# Recognizing a mixed helical surface on an Azospira nucleotidyltransferase family protein

A surface that interleaves oily and charged side chains poses two problems at once: a binder must cover the hydrocarbon while offering polar partners to any charges it buries. The target here, a nucleotidyltransferase family protein from Azospira, presents such a site, mostly on helices, and the binder is a nanobody. Nothing is measured in a laboratory; both the structures and the effects of edits are computed.

Target sequence: MTSPAPLIQEALPGGDFGPGDKRQQYRNRLCRERSAAAANRAVALLAEMGIKSRIFGPLTRNREDFSPGSGIDLCVFDENPLNGPEGPRYRDIMLAVSTAGEGLLIQVHFLSQLSPPLARTVQSTGLPRIN

Starting nanobody: QVQLQESGGGLVQPGGSLRLSCAASGFTFSNYLMRWYRQAPGEEREFVAFISFLGSFTNYADSVKGRFTISRDNGKNTLYLQMNSLKPEDTAVYFCVALDSSGRRSWGQGTQVTVSS

Computed backbone of the complex, before any changes:
């Protein structure tokens, strides 16, 4: 069983990728597992810094719909405004998320900068951990 | 891999000051959250202080707030604890702790601080 990179194997029925392809299903599950682990590390690491965050988007939806292009969305609950994107607190937060990602990109969103409908959605349905 | 070496402990009178250092090697120091813990004889380890990667976030146990200051110098791979207004109840072995991205803790060997008249 190979871990991180998708592989294309010769002679697959129905082409390179599809919902019924056992190798593609396996790659999607591995991708989701790595993405969930990265998101969980980010939430835990931010919590060590006293910063609340929640996972939303594709990781919180149907497992079978997750694929390498789905991505990782994390909302940081910045109850007080940061001092711009180059402020020292912002940089410390982004370093935490980058370190937790271990090569996977985590899209960071700040609660104070989300539209009110999306902010409400994240507050009601965002998760502190993906199982 | 992770190597942490504390220094700067010793015997000091109540009201005195000490500065503890923790030299780090074998890893990228700036990618680790850092903490100080202490353990007095017959007691469990107690959280003392926390500092984030770049030092923007710090936290302290209530018992040391206002007296102790945690800091780090990422250029020198060194964590510090400045301890002022020391009290007999601060007597303990002090440990430097590094947290990786998975929350795993690596501990130093500890340095003894004794506050006694």
């Amino acid at each position: 069983m190979t871990s991180p990179a998708p592989l294309i194997q010769e002679a697959l029925p129905g082409g390179d990728f599809g919902p019924g392809d056992k190798r593609q299903q396996y790659r999607n599950r591995l991708c989701r597992e790595r993405s969930a682990a990265a998101a969980n590390r980010a939430v835990a690491l931010l919590a060590e810094m006293g910063i609340k965050s929640r996972i939303f988007g594709p990781l919180t939806r149907n497992r079978e719909d997750f694929s390498p292009g789905s991505g990782i969305d994390l909302c940081v609950f910045d109850e007080n405004p940061l001092n711009g994107p180059e402020g020292p607190r912002y940089r410390d937060i982004m370093l935490a998320v980058s370190t937790a990602g271990e090569g996977l990109l985590i899209q960071v969103h700040f609660l104070s900068q989300l539209s009110p409908p999306l902010a409400r959605t994240v507050q009601s349905t965002g998760l502190p951990r993906i199982n | 891999q992770v190597q942490l070496q504390e220094s700067g402990g010793g015997l000091v009178q109540p009201g005195g000051s000490l500065r503890l250092s923790c030299a780090a090697s074998g890893f990228t120091f700036s990618n680790y959250l850092m903490r100080w813990y202490r353990q007095a004889p017959g007691e469990e380890r107690e959280f003392v202080a926390f500092i984030s990667f770049l030092g923007s976030f710090t936290n302290y146990a209530d018992s040391v707030k206002g007296r102790f200051t945690i800091s780090r110098d990422n250029g020198k791979n060194t964590l510090y604890l400045q301890m002022n207004s020391l009290k007999p109840e601060d007597t303990a072995v002090y440990f430097c702790v590094a947290l990786d991205s998975s929350g795993r803790r690596s501990w130093g060997q500890g340095t003894q601080v004794t506050v006694s008249s």

Numbering is sequential along each chain and follows no antibody scheme. Initially, the binder's CDR2 loop surrounds target D92 and covers the neighboring nonpolar residues, while binder R35 and R105 form salt bridges with target E48. Each variant is made from and compared with the reference, the best design so far, which at first is the starting nanobody.

## 1. F50H

F50H, in CDR2, is predicted to be neutral. The phenyl ring rests against target E48 and M49, whereas histidine makes a hydrogen bond to the E48 backbone. Trading packing for a polar contact appears to be an even exchange, and the reference stays.

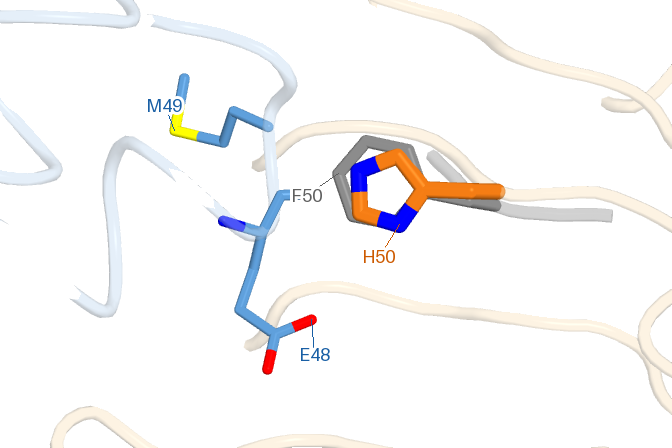
F50H beside target E48 and M49, with the old side chain gray, the new one orange and target residues blue. Here and below, any dashes link polar atoms that lie close in one sampled model; the text counts only contacts that most of the models share.

## 2. L54I and S56P

Together, the CDR2 edits L54I and S56P are predicted to be strongly deleterious. In the reference, L54 lies against target R91, D92 and L95, and S56 hydrogen-bonds to D92 through both hydroxyl and backbone. The variant has no reliable binding pose. Proline lacks both donors, a plausible cause, although the isoleucine may contribute.

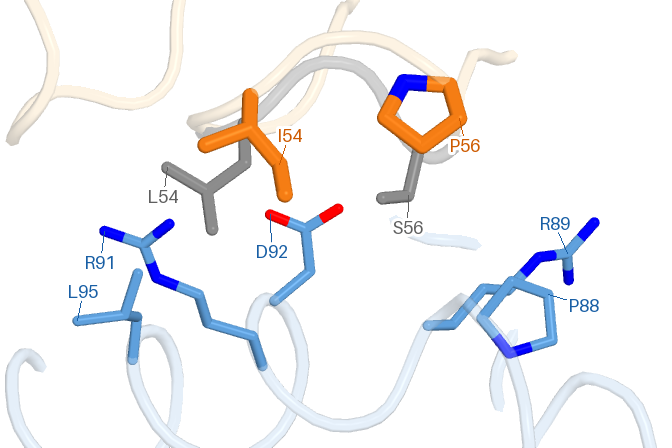
L54I and S56P with target P88, R89, R91, D92 and L95.

## 3. S101R

A deleterious effect is predicted for S101R in CDR3. Serine touches target T99 and hydrogen-bonds to target E102. Arginine keeps only the T99 contact, forming no salt bridge despite its complementary charge. Binder L33, S52 and F53 also lose some packing, suggesting that the long side chain disturbs the fit.

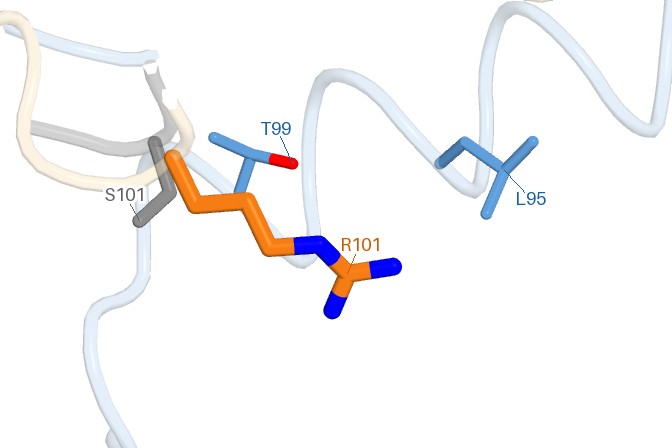
S101R near target L95 and T99, with the old binder superposed on the new pose.

## 4. F57L

The CDR2 edit F57L is predicted to be neutral and is not kept. Leucine preserves contact with target M49, I51 and R89 but gives up D92 and I93. Nearby contacts shift, and binder G55 loses its hydrogen bond to D92. A smaller hydrophobe apparently covers enough of this patch.

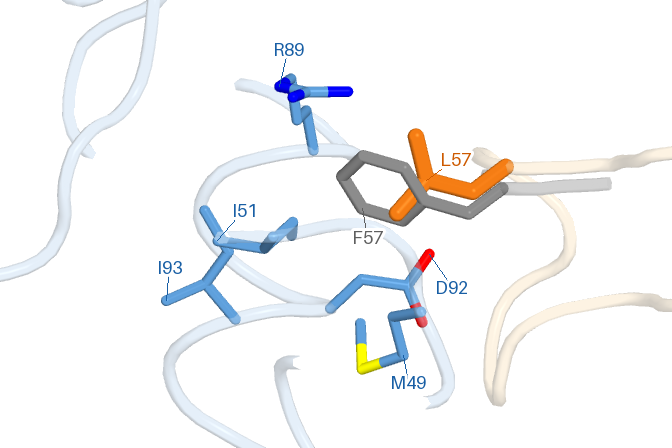
F57L with target M49, I51, R89, D92 and I93.

## 5. S52R and F57L

Combining S52R with F57L in CDR2 is predicted to be strongly deleterious, and no dependable pose emerges. Since F57L alone is neutral, suspicion falls on the arginine. S52 sits against target M49 and hydrogen-bonds to D92, in a space probably too tight for a long side chain, even one that complements aspartate.

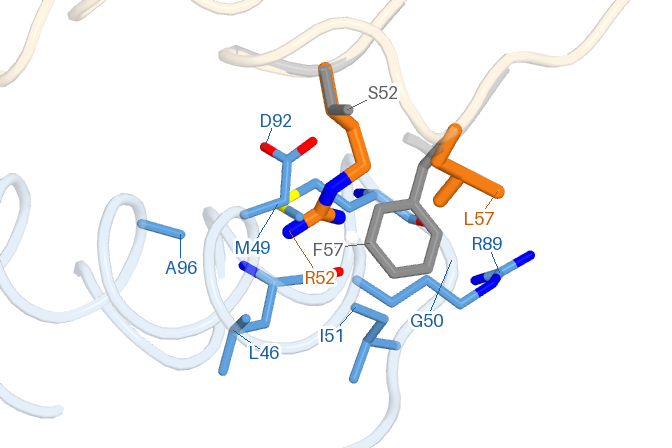
S52R and F57L near target M49, I51, R89 and D92, with the variant placed on the reference pose.

## 6. F53S and S56R

For the CDR2 pair F53S and S56R, the prediction is strongly deleterious. F53 normally covers target L45, M49, L95 and A96, which serine is too small to span. Arginine meanwhile replaces the hydroxyl bonded to target D92 and brings positive charge near R89 and R91. Either edit could explain why the pose becomes uncertain.

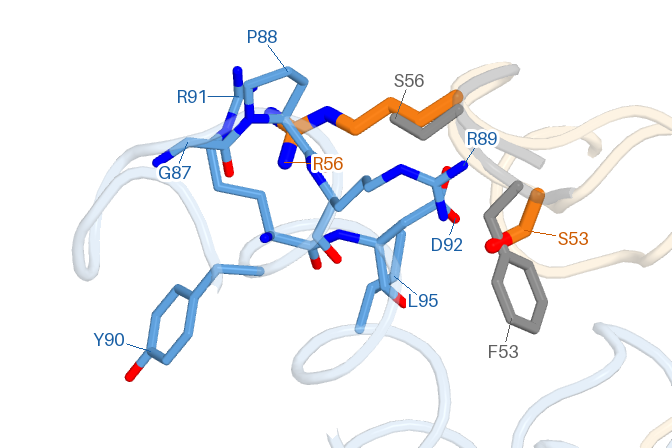
F53S and S56R near target P88, R89, R91, D92 and L95, with the variant placed on the reference pose.

## 7. F53P

F53P is predicted to be deleterious. Of the four nonpolar target residues under the phenyl ring, proline reaches only L95. Having no amide hydrogen, it also loses the backbone bond to target D92. Reduced coverage and the missing donor probably both matter.

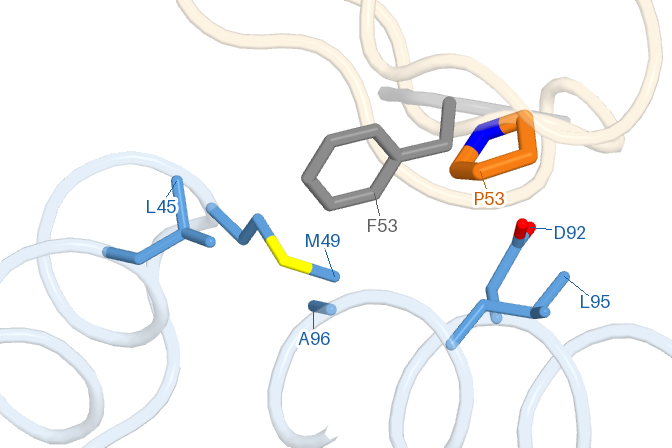
F53P with target L45, M49, D92, L95 and A96.

## 8. L54M

Although conservative, L54M is predicted to be deleterious. Methionine retains target R91 and D92 but loses L95, and binder G55 no longer hydrogen-bonds to D92. Leucine's branched tip may fit L95 better and help hold the loop in place.

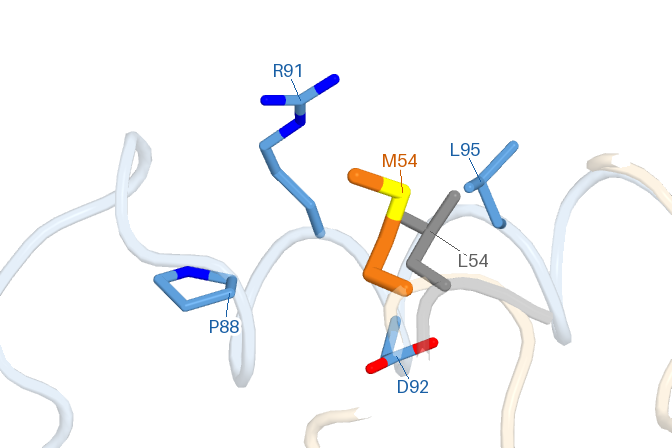
L54M with target P88, R91, D92 and L95.

## 9. F53I

The predicted effect of F53I is deleterious. Isoleucine keeps the backbone hydrogen bond to target D92 and touches L95, but loses L45, M49 and A96. Hydrophobicity alone seems insufficient here: the side chain must also reach across the patch.

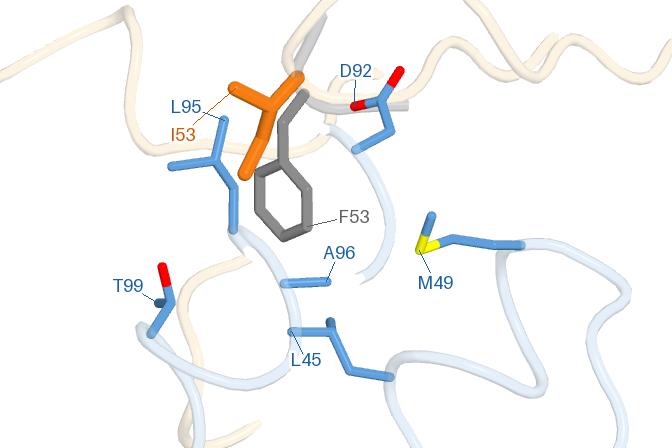
F53I with target L45, M49, D92, L95, A96 and T99.

## 10. S52N and F57Y

S52N with F57Y is predicted to be strongly deleterious, leaving no trustworthy pose. Asparagine enlarges the small residue beside target M49 and D92. Tyrosine adds a hydroxyl to a ring lying against target M49, I51 and I93. Crowding or burial of a polar group could be responsible, and the pair does not distinguish them.

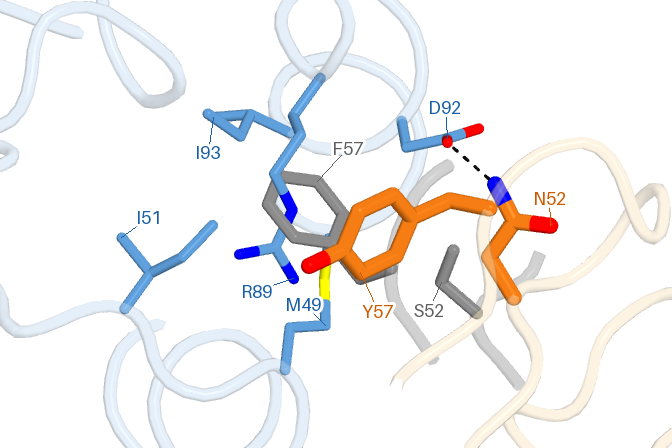
S52N and F57Y with target M49, I51, R89, D92 and I93.

## 11. S52N and S102E

Pairing S52N with the CDR3 edit S102E is also predicted to be strongly deleterious. Again the binder finds no convincing placement. Binder S102 only grazes target R41 and E102, so a glutamate there could meet attraction or repulsion. S52N is common to this variant and the previous one, which implicates it without isolating it.

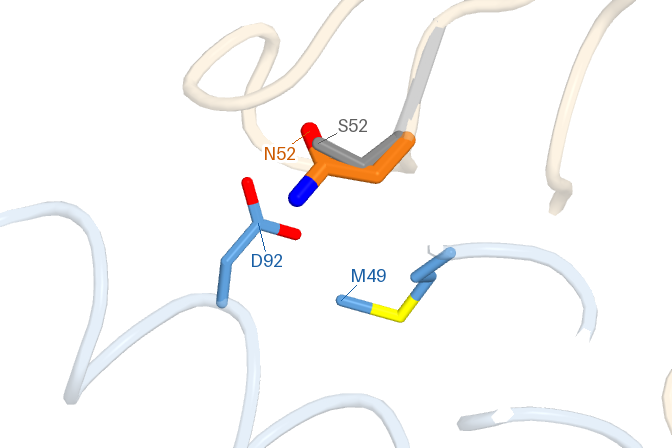
S52N near target M49 and D92, with the variant placed on the reference pose.

## 12. F50P

F50P is predicted to be beneficial and becomes the reference. Proline gives up the ring's contacts with target E48 and M49 and makes no steady ones of its own, while binder R35 gains a hydrogen bond to the E48 backbone. Removing the ring may let R35 approach more closely, so the gain is probably indirect.

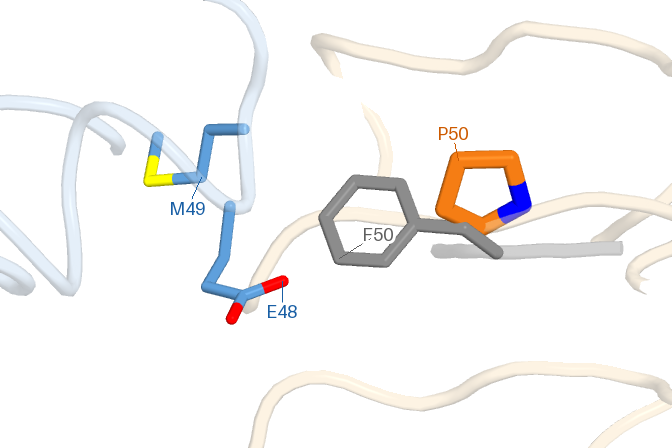
F50P beside target E48 and M49.

## 13. F53M and L99R

F53M and the CDR3 edit L99R are jointly predicted to be beneficial, and both are carried forward. Methionine, long and flexible, keeps target L45, L95, A96 and the backbone bond to D92, exchanging M49 for T99. Where leucine merely touches target E48, arginine adds a salt bridge and reaches L45. However, binder L33 loses its E48 contact and R35 its new hydrogen bond. Neither edit can be credited separately.

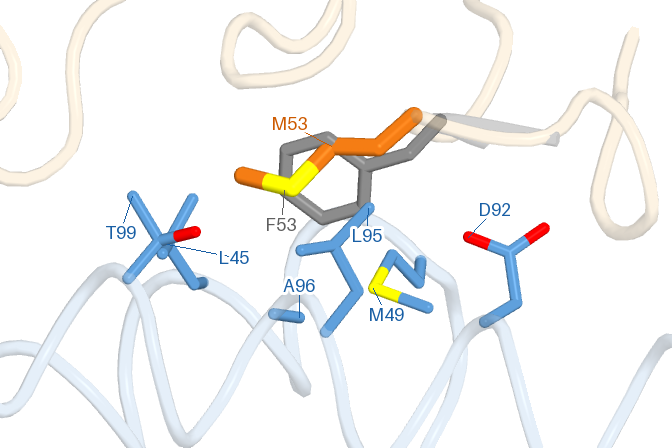
F53M with target L45, M49, D92, L95, A96 and T99.

## 14. L33N

In CDR1, L33N is predicted to be strongly deleterious. Leucine lies on target L45 and M49, and with asparagine there is no credible pose. An amide of similar size probably pays to shed its water without finding a polar partner on these side chains.

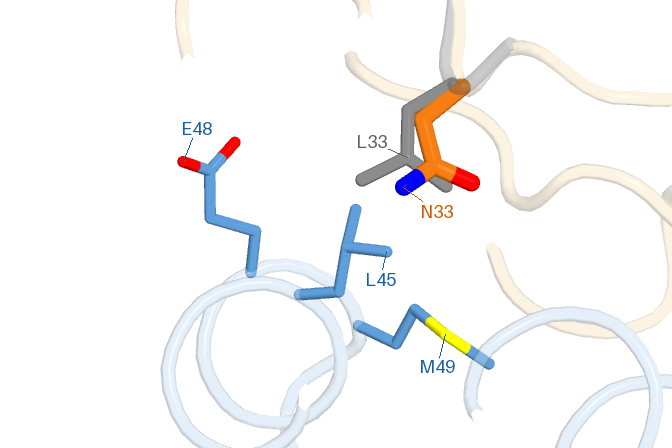
L33N near target L45, E48 and M49, with the variant placed on the reference pose.

## 15. N31I

N31I, also in CDR1, is predicted to be neutral. Asparagine only brushes target L95 and T99, while isoleucine settles against T99. This peripheral contact seems to add little, and the reference is unchanged.

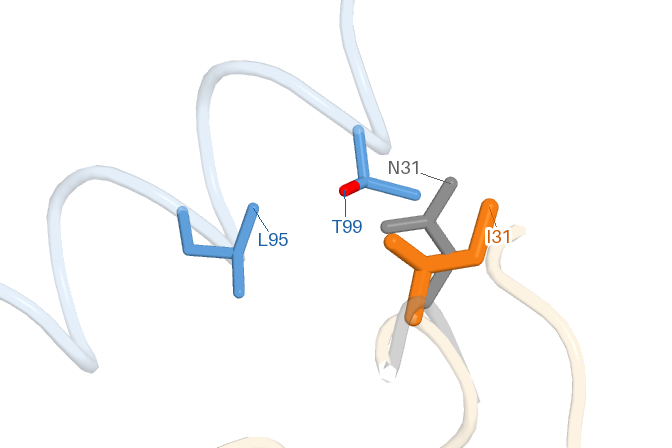
N31I beside target L95 and T99.

## 16. R99V

A beneficial effect is predicted for R99V, which becomes the reference. Valine surrenders the salt bridge to target E48 and the packing on L45, leaving just a glancing contact with E48. In return, binder L33 regains E48 and R35 recovers its hydrogen bond to that residue's backbone. With R35 and R105 already pairing with the glutamate, a third arginine may crowd its neighbors more than it helps.

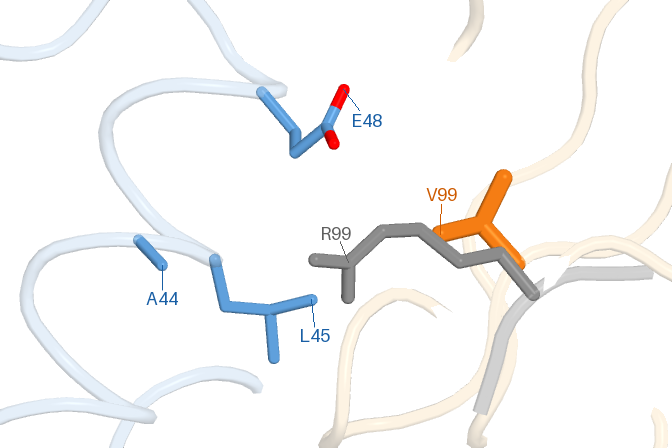
R99V with target A44, L45 and E48.

## 17. S56E

S56E is predicted to be strongly deleterious, with no well-defined pose. Serine nestles against target P88, R89 and D92 and hydrogen-bonds to all three. Glutamate replaces a small donor with a larger anion beside D92, so repulsion and crowding probably outweigh any attraction to the target's nearby arginines.

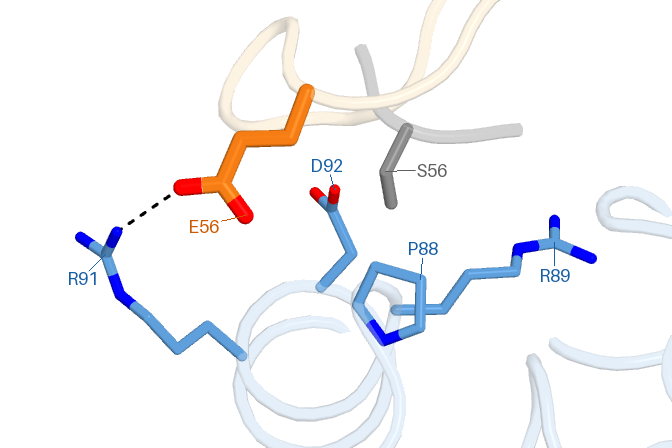
S56E with target P88, R89, R91 and D92.

## 18. L33N and R105K

The combination of L33N and the CDR3 edit R105K is predicted to be strongly deleterious. Asparagine scarcely meets target L45, E48 and M49, all of which leucine covers, and lysine fails to maintain the salt bridge to E48. Binder R35, S56 and F57 lose contacts too. L33N alone is strongly deleterious in an earlier reference, so the lysine's share is unknown.

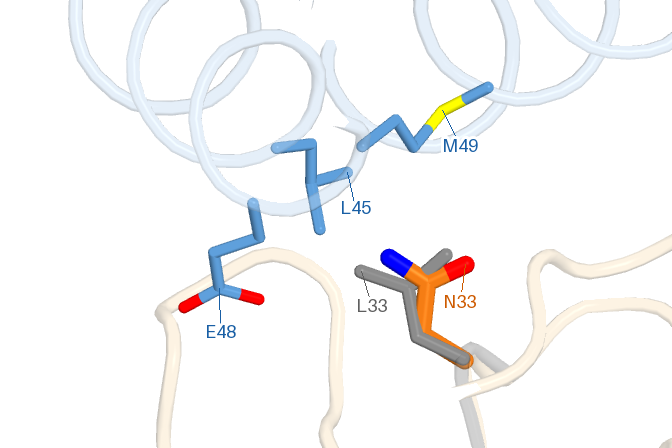
L33N with target L45, E48 and M49.

## What the target asks of a binder

The best design overall is variant 16, which carries F50P, F53M and L99V relative to the start. Its interface is modelled with confidence, and its predicted binding is far better than that of the starting nanobody.

Final nanobody: QVQLQESGGGLVQPGGSLRLSCAASGFTFSNYLMRWYRQAPGEEREFVAPISMLGSFTNYADSVKGRFTISRDNGKNTLYLQMNSLKPEDTAVYFCVAVDSSGRRSWGQGTQVTVSS

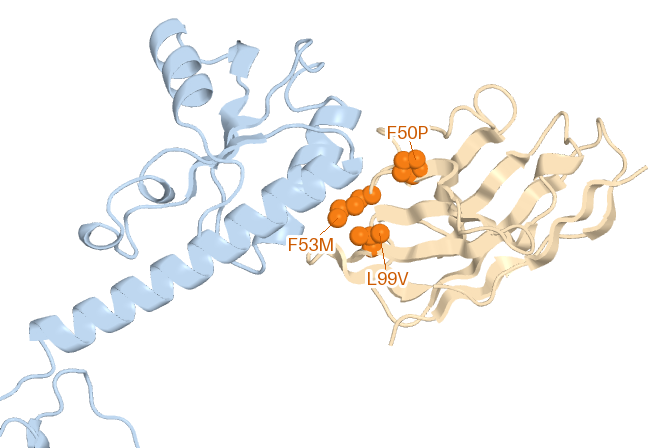
The final complex, with the target pale blue, the binder pale orange and side chains that differ from the start as orange spheres.

The predictions favor a CDR2 loop that surrounds target D92 with hydrogen-bond donors: the backbone of binder residues 53 to 56, and small serines at 52 and 56. Around this polar center they favor hydrophobes of particular shapes. These are leucine at binder 33 for target L45 and M49, a far-reaching methionine or phenylalanine at 53 for L95 and A96, leucine at 54 for L95, and phenylalanine or leucine at 57 for M49 and I51.

Target E48 is served by binder R35 and R105, with compact residues preferred nearby: proline at 50 and valine at 99. Serine suits binder 101, opposite target T99 and E102, while position 31 accepts asparagine or isoleucine.

The predictions disfavor asparagine at binder 33, shorter side chains at 53, methionine at 54, glutamate at 56, arginine at 101 and, on evidence from paired edits only, anything larger than serine at 52. On this surface, adding a complementary charge appears less valuable than preserving the close fit of the contacts around it.